User: The target is Gene product 88 domain-containing protein.

Target sequence: MFTLASAKSQAGGISSRNSKMPGSSFALPPSKCATGGKLKDVAGSVCHKCYAVKSENMYPSVRKGWADNYLSATTLIANNPTQWAKAMSFQIDRHAIKNNENYHRWFDAGDLDSVEMLIAIVETCKQTPHIKHWLPTREASIVKAWRDAGGVEPDNLVIRLSSTMVGDKPRNAPNTSTVHKGADHVGHACPSTSDEHRLHRADKKANCGSCRACWDKTVGNVSYPLH

Starting minibinder: MTAAEREFMRVFESYVEDFVQELEADMNPDYDYDADDGGGGDPDAPPLTRAEVLRRAIIYILRQIERTDDPSLRALQRQYLARLIARFQ

Computed backbone of the complex, before any changes:
Amino acid sequence: MFTLASAKSQAGGISSRNSKMPGSSFALPPSKCATGGKLKDVAGSVCHKCYAVKSENMYPSVRKGWADNYLSATTLIANNPTQWAKAMSFQIDRHAIKNNENYHRWFDAGDLDSVEMLIAIVETCKQTPHIKHWLPTREASIVKAWRDAGGVEPDNLVIRLSSTMVGDKPRNAPNTSTVHKGADHVGHACPSTSDEHRLHRADKKANCGSCRACWDKTVGNVSYPLH
Amino acid sequence: MTAAEREFMRVFESYVEDFVQELEADMNPDYDYDADDGGGGDPDAPPLTRAEVLRRAIIYILRQIERTDDPSLRALQRQYLARLIARFQ
């Protein structure tokens, strides 16, 4: 049995999105991204001037929380991945029921660290069958290694391989994401920054509204407008 | 009820009561949504009704029962669920 505090201390903590996105999220420090780290200084890359890196640098509490997540997750996944999955499942289910939102996003900052982490995330998804999980990642080699070893996505998990450069075509995978500039895009355009969506909130912030395309396996590519 | 069952139920009921208290705080809109403990909500959302608190508490308890393998513990958890429902009426 977990308390919320004991689950967070063991596995790292999930975050609320204040209804800007359905459900909860889990973040790692963008400074630990393997692929994103290489791309941060590449002009035209999706990681260039990354907002999450900016937040990490500006806000000590954000930096500490993400660093604690990285240390807790990598330590516990190495020592007892089943316990990590239980602690994460406890938090995700609790948040979903509290907020009446059956969604979870992995890595709203940061990215996959290892195949072992992906295996533990998949176990978390299996333990939370009522939750739709979305895992965006630029770590195509980790996903490939996992699939080559016989890994299969549970029905409630969508792994979306993200393109690395603004304007790139979708990666060669069943589910992908891209970033577009201007009106031209591939597949489903994310509406979160539209005036229609922002004007529904008092704070006028970007939000998913009723859109759930990121969690929908039938949507091949989701394209995010560059801001 | 065995000593092990009594301890399990003490811990279970404590965790459910903490969850219910968090829901009940959302009936009062002055709650601080910036807290780090995973209690965030939409500051523009209407306060929860008592009926919605009960509905979410029922779902939470049912999810805990689904994760409990021992039939005797599941039966005790169902008895607690009935008491919680009666408390809201």

Model: Every structure and effect described here comes from computational prediction rather than measurement.

User: What does the binder change Y33P mean for binding?

Model: Enhanced binding is predicted, so this becomes the working design. In the binder's loop, Tyr33 only grazes target Asn18, and Pro33 has no lasting contact. Binder Asp36 also loses its backbone hydrogen bond to target Lys8. The contacts don't explain the gain, though proline may usefully stiffen the loop.

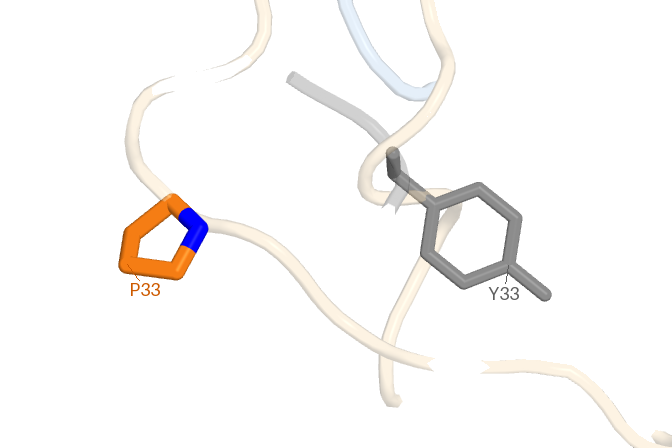
Y33P, with the old binder overlaid on the new pose, has the old side chain in gray and the new in orange, with no target residue (blue in other close-ups) near enough to draw. Throughout, dashed lines are the polar contacts of just the one model drawn; some don't hold up in repeat predictions, and the text doesn't count them.

User: Suppose D36H and R56K are added. Would this be a poorer binder?

Model: Yes, a far poorer one in the prediction. Binder Asp36 has no stable partner, but Arg56, on helix 2, hydrogen-bonds to the backbone of target Lys98 and rests against target Asn100. The variant cannot be placed reliably. The shorter lysine may miss that bond, although either change could be responsible.

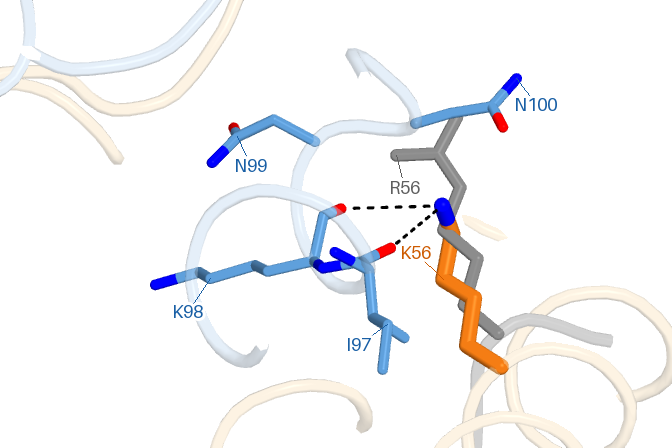
R56K is shown with target Ile97, Lys98, Asn99 and Asn100.

User: Is G41T with R56W an improvement or a regression over the working design?

Model: A large predicted regression. Gly41, in the binder's loop, only brushes target Asn18, and the variant's contacts are uncertain. A bulky tryptophan may fail to replace arginine's bond to the target backbone, or threonine may restrict the loop.

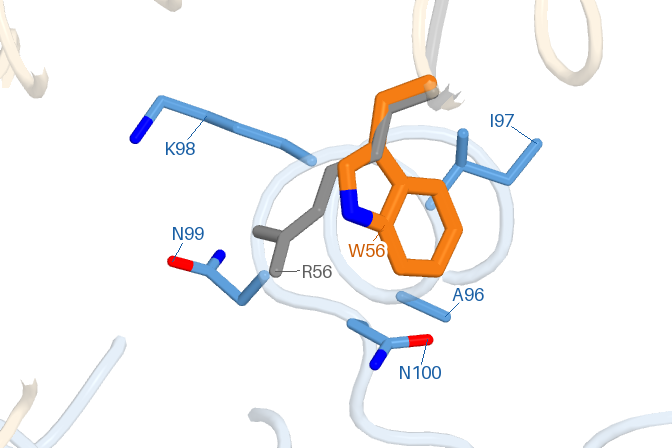
R56W is overlaid on the earlier pose, beside target Ala96 through Asn100.

User: Summarise what V11W does to binding.

Model: It greatly reduces predicted binding. Val11, on the binder's helix 1, sits against target Met1, and with tryptophan no dependable arrangement emerges. The large ring probably needs more room than this spot offers.

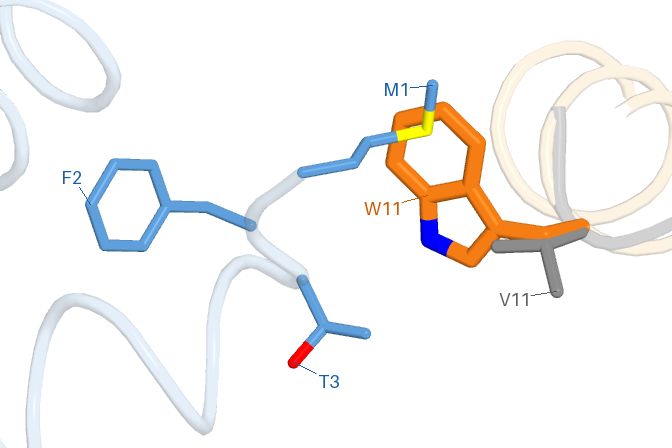
V11W is overlaid on the earlier pose, beside target Met1, Phe2 and Thr3.

User: Would F19M together with D36E make a poorer binder?

Model: Yes, a much poorer one is expected. Phe19, on binder helix 1, lies against target Arg94, Ile97 and Lys98, whereas binder Asp36 has no regular contact. The new interface is uncertain. A flexible methionine may cover the isoleucine and the hydrocarbon stems of the basic residues less well than a ring, but its effect isn't isolated.

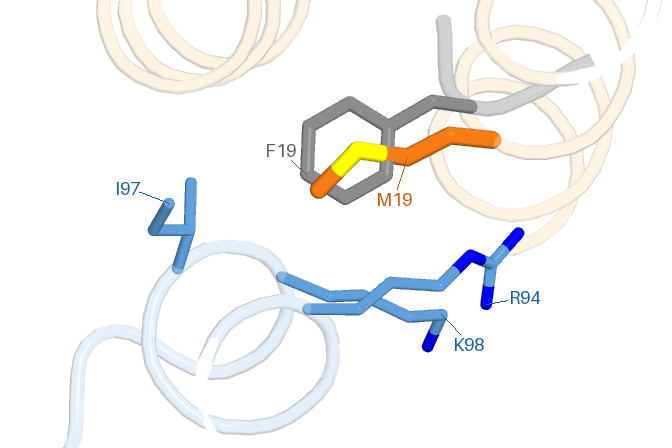
F19M is shown with target Arg94, Ile97 and Lys98.

User: Does Y60V improve on the working design or set it back?

Model: Neither; it is predicted to perform on par, and Tyr60 stays. On binder helix 2, tyrosine meets target Arg94 and Ile97, while valine reaches only Ile97. Target Lys98 switches its salt bridge from binder Asp26 to Glu22. Binder Arg63 gains a hydrogen bond to target His130, and binder Tyr15 loses touch with target Thr3. The ring at position 60 appears dispensable.

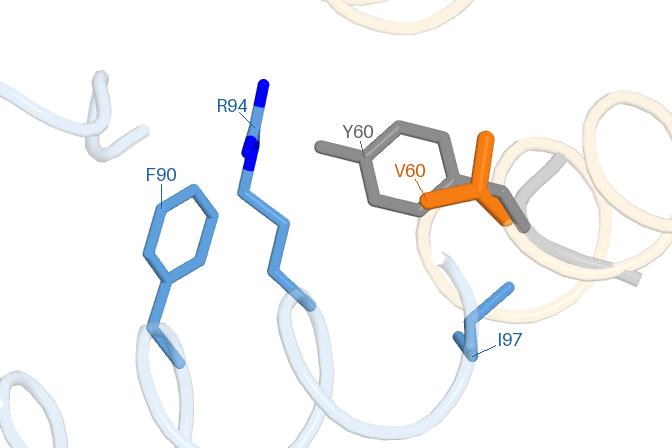
Y60V is shown with target Phe90, Arg94 and Ile97.

User: What is the consequence of F19Q plus R56L?

Model: Sharply reduced binding is predicted, with no trustworthy placement on the target. Glutamine puts a polar group where binder Phe19 covers target Ile97, and leucine's side chain cannot make Arg56's hydrogen bond to target Lys98. Either loss could account for the drop.

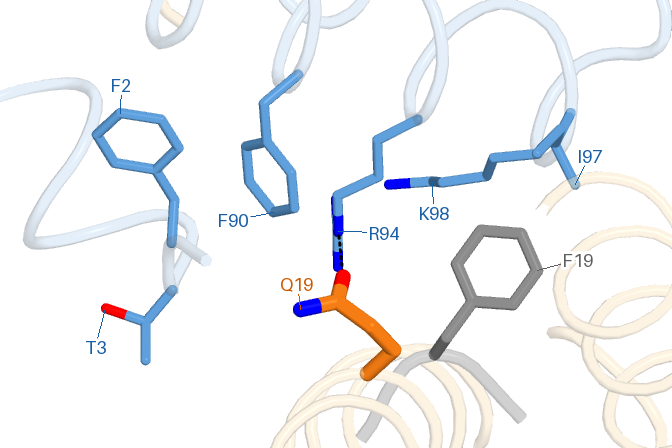
F19Q is shown with target residues including Phe90, Arg94, Ile97 and Lys98.

User: Suppose Y15D and G38D are present. Would the binder be poorer?

Model: No, it is predicted to be far better, and both changes join the working design. On binder helix 1, Tyr15 lies against target Met1, Phe2 and Thr3. Asp15 keeps the Thr3 contact and forms a salt bridge with target Arg94. Binder loop position 38 only skims target Ser16, before and after. The new charge pair is the likelier explanation, though neither change is tested alone.

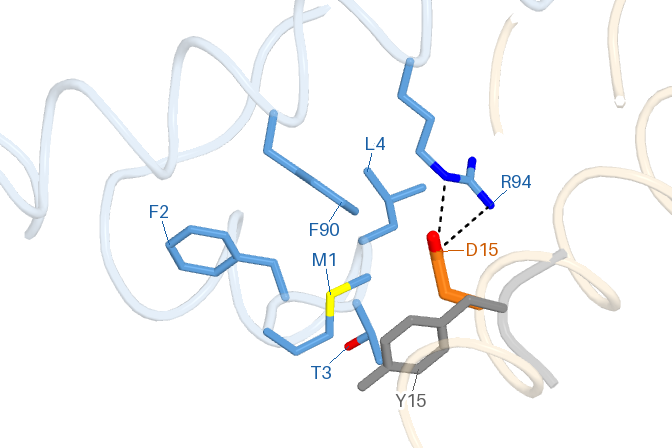
Y15D is shown with target Met1 through Leu4, Phe90 and Arg94.

User: Is F12H with L23H a step forward or back?

Model: A large step back in predicted binding. On binder helix 1, Phe12 contacts target Met1 and Leu23 contacts target Lys98. The variant has no reliable bound arrangement. Histidine may be too polar for one or both of these contacts.

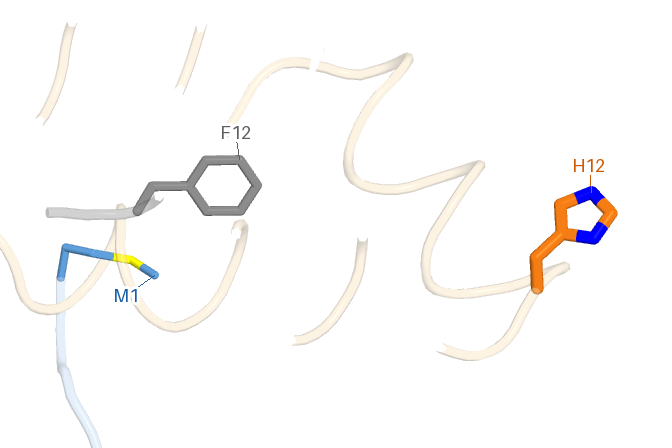
F12H is overlaid on the earlier pose, beside target Met1.

User: Summarise the effect of R55Q with R56H.

Model: Modelled binding is greatly reduced. On binder helix 2, Gln55 gives up Arg55's faint contact with target Asn100. His56 leans on target Lys98 but lacks arginine's hydrogen bond to its backbone. That lysine also trades binder Asp26 for Glu22 as its salt-bridge partner, and the backbone of binder Gly41 bonds to target Ser19. Losing the Arg56 bond is a plausible cause, consistent with the other replacements there, but each comes with a second change.

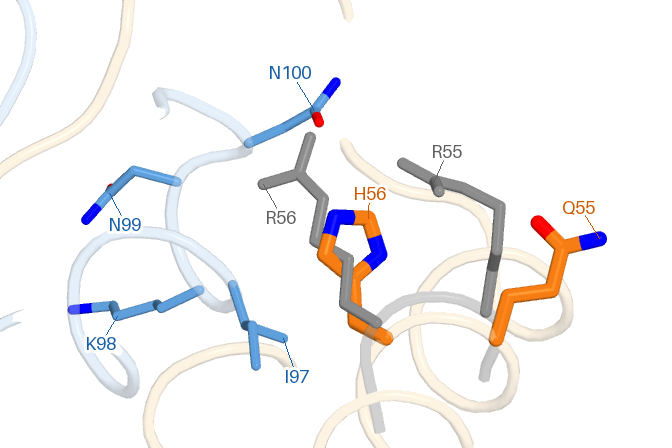
R56H and R55Q are shown with target Ile97, Lys98, Asn99 and Asn100.

User: With E22D and D44P, would binding be poorer?

Model: Yes, poorer binding is expected. On binder helix 1, Glu22 forms a salt bridge with target Arg94 and touches Lys98; the shorter Asp22 keeps only the latter contact. In the binder's loop, Pro44 loses Asp44's glancing contacts with target His200, Arg201 and Ala202. The binder also shifts on the target, so the lost bridge may be only part of the story.

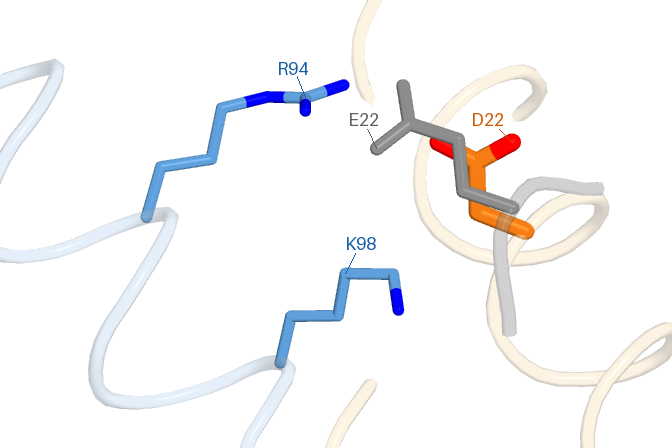
E22D is shown with target Arg94 and Lys98.

User: Is F12I an improvement or a regression?

Model: A predicted regression. Both phenylalanine and isoleucine sit against target Met1, so the contacts alone don't explain it. A broad, nonpolar ring may fit the methionine better than a branched chain does.

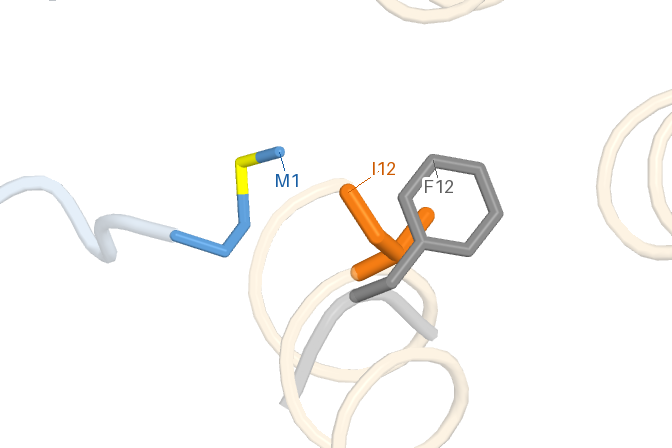
F12I is shown with target Met1.

User: How does G41S affect binding?

Model: Predicted binding is essentially unaltered, so Gly41 stays. Serine loses glycine's marginal contacts with target Asn18 and Ser19, while binder Asp37 gains a salt bridge to target Lys205. This loop position seems to tolerate a small side chain.

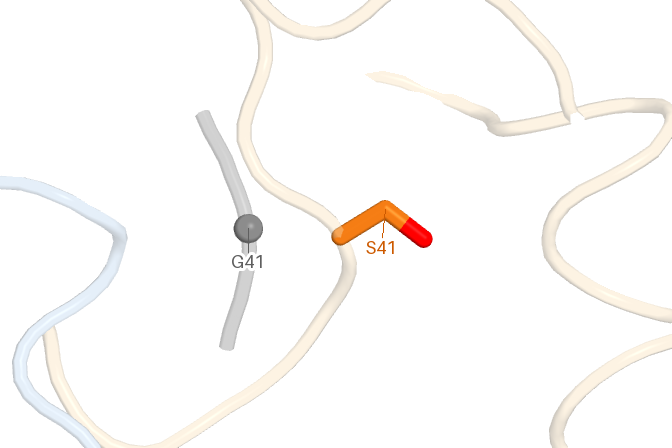
G41S is shown with the old binder overlaid on the new pose and no target residue near enough to draw.

User: Suppose D26M is introduced. Would that make a poorer binder?

Model: No, a better one is predicted, and Met26 enters the working design. On binder helix 1, Asp26's salt bridge to target Lys98 gives way to methionine resting against the same lysine, which now pairs with binder Glu22. Lysine has a hydrocarbon stem and a charged tip, so this arrangement may satisfy both. In the binder's loop, Asp34 also gains contact with target Asn18 and a hydrogen bond to the backbone of target Ser19.

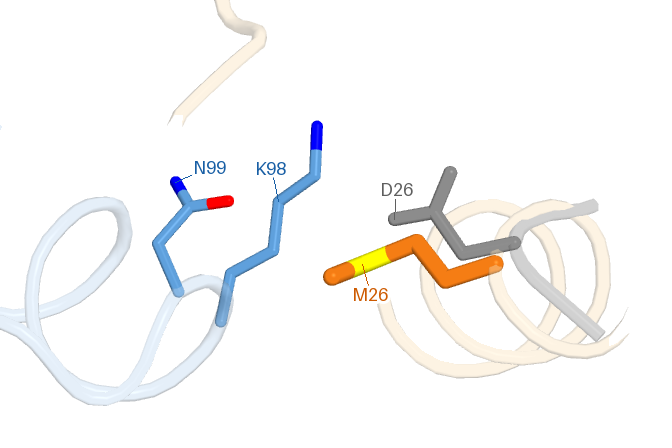
D26M is shown with target Lys98 and Asn99.

User: Is D36S a gain or a loss against that working design?

Model: Neither; computed binding is on par, and Asp36 stays. This loop position swaps a light touch on target Asn18 for one on Arg17. Binder Gly39 gains a backbone hydrogen bond to target Lys98, while binder Asp15 loses contact with target Phe90 and binder Asp34 loses its salt bridge to target Arg201. These shifts may cancel out.

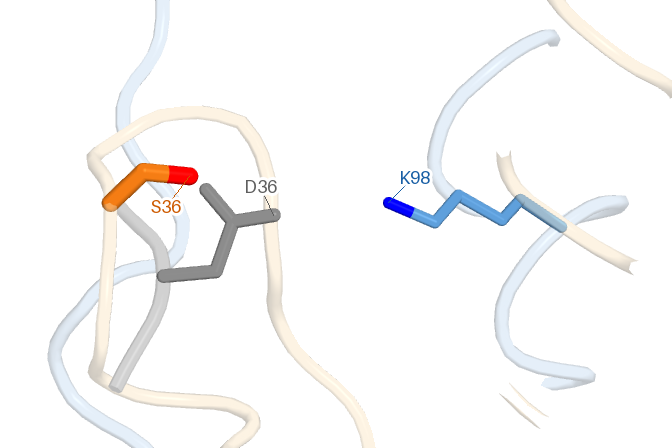
D36S is shown with target Lys98.

User: Summarise the binding consequence of E22R.

Model: Little change is predicted, and Glu22 is retained. Arginine still lies against target Lys98, but forfeits the salt bridges to it and to target Arg94, whose positive charge is now close to its own. Binder Asp18 and Asp38 pair with Arg94 instead, and binder Asp36 with Lys98, which may compensate. Meanwhile, the binder's loop loses bonds to target Lys8, Ser16 and the Ser19 backbone.

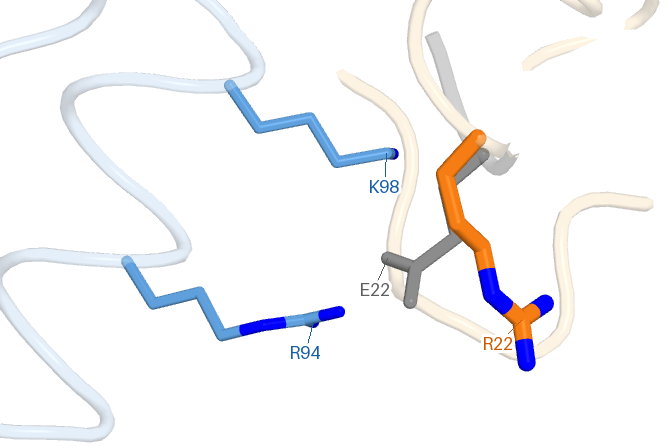
E22R is shown with target Arg94 and Lys98.

User: Would F8L with L23F leave the binder poorer?

Model: No, it is predicted to be about as good, and neither change is kept. On binder helix 1, Leu8 preserves Phe8's contact with target Met1, and Phe23 reaches target Ile97 as well as Lys98. The binder's loop gains hydrogen bonds to target Asn18 and a salt bridge to Lys98, but loses bonds to Ser16 and Lys8. Together, these exchanges bring no evident benefit.

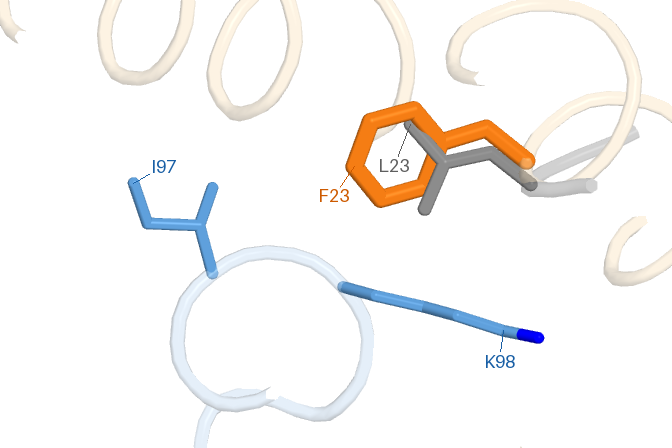
L23F is shown with target Ile97 and Lys98.

User: Which design is best overall?

Model: The one carrying Y15D, D26M, Y33P and G38D, which is predicted to bind far better than the start, with a confidently modelled interface.

Its sequence: MTAAEREFMRVFESDVEDFVQELEAMMNPDYDPDADDDGGGDPDAPPLTRAEVLRRAIIYILRQIERTDDPSLRALQRQYLARLIARFQ

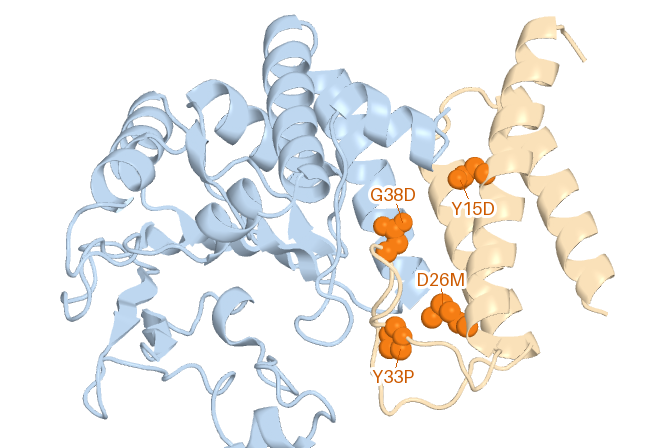
The whole complex shows the target in pale blue and the binder in pale orange, with side chains that differ from the start as orange spheres.

User: What does this target want from a binder?

Model: The predictions favor nonpolar cover for target Ile97 and the stems of Arg94 and Lys98, bordered by complementary charges. Binder Phe19, Leu23, Met26, Ile59 and Tyr60 provide the cover, with valine tolerated at 60. The acidic binder residues Asp15 and Glu22 meet target Arg94, and Glu22 also meets Lys98, although other acids seem able to stand in for it.

On binder helix 2, the favored design uses long hydrogen-bond donors: Arg56 reaches the backbone of target Lys98, while Arg63 and Arg67, never varied here, pair with target Asp93. Target Met1 is matched by the binder's nonpolar Phe8, Val11 and Phe12. The binder's loop does better with proline at 33, carries aspartate at 38 opposite target Lys8, and accepts serine at 36 or 41.

The predictions argue against tryptophan at binder position 11 and isoleucine at 12. With less certainty, because the changes come in pairs, they also disfavor replacing Phe19 or Arg56, placing histidines at 12 and 23, and combining a shorter acid at 22 with proline at 44.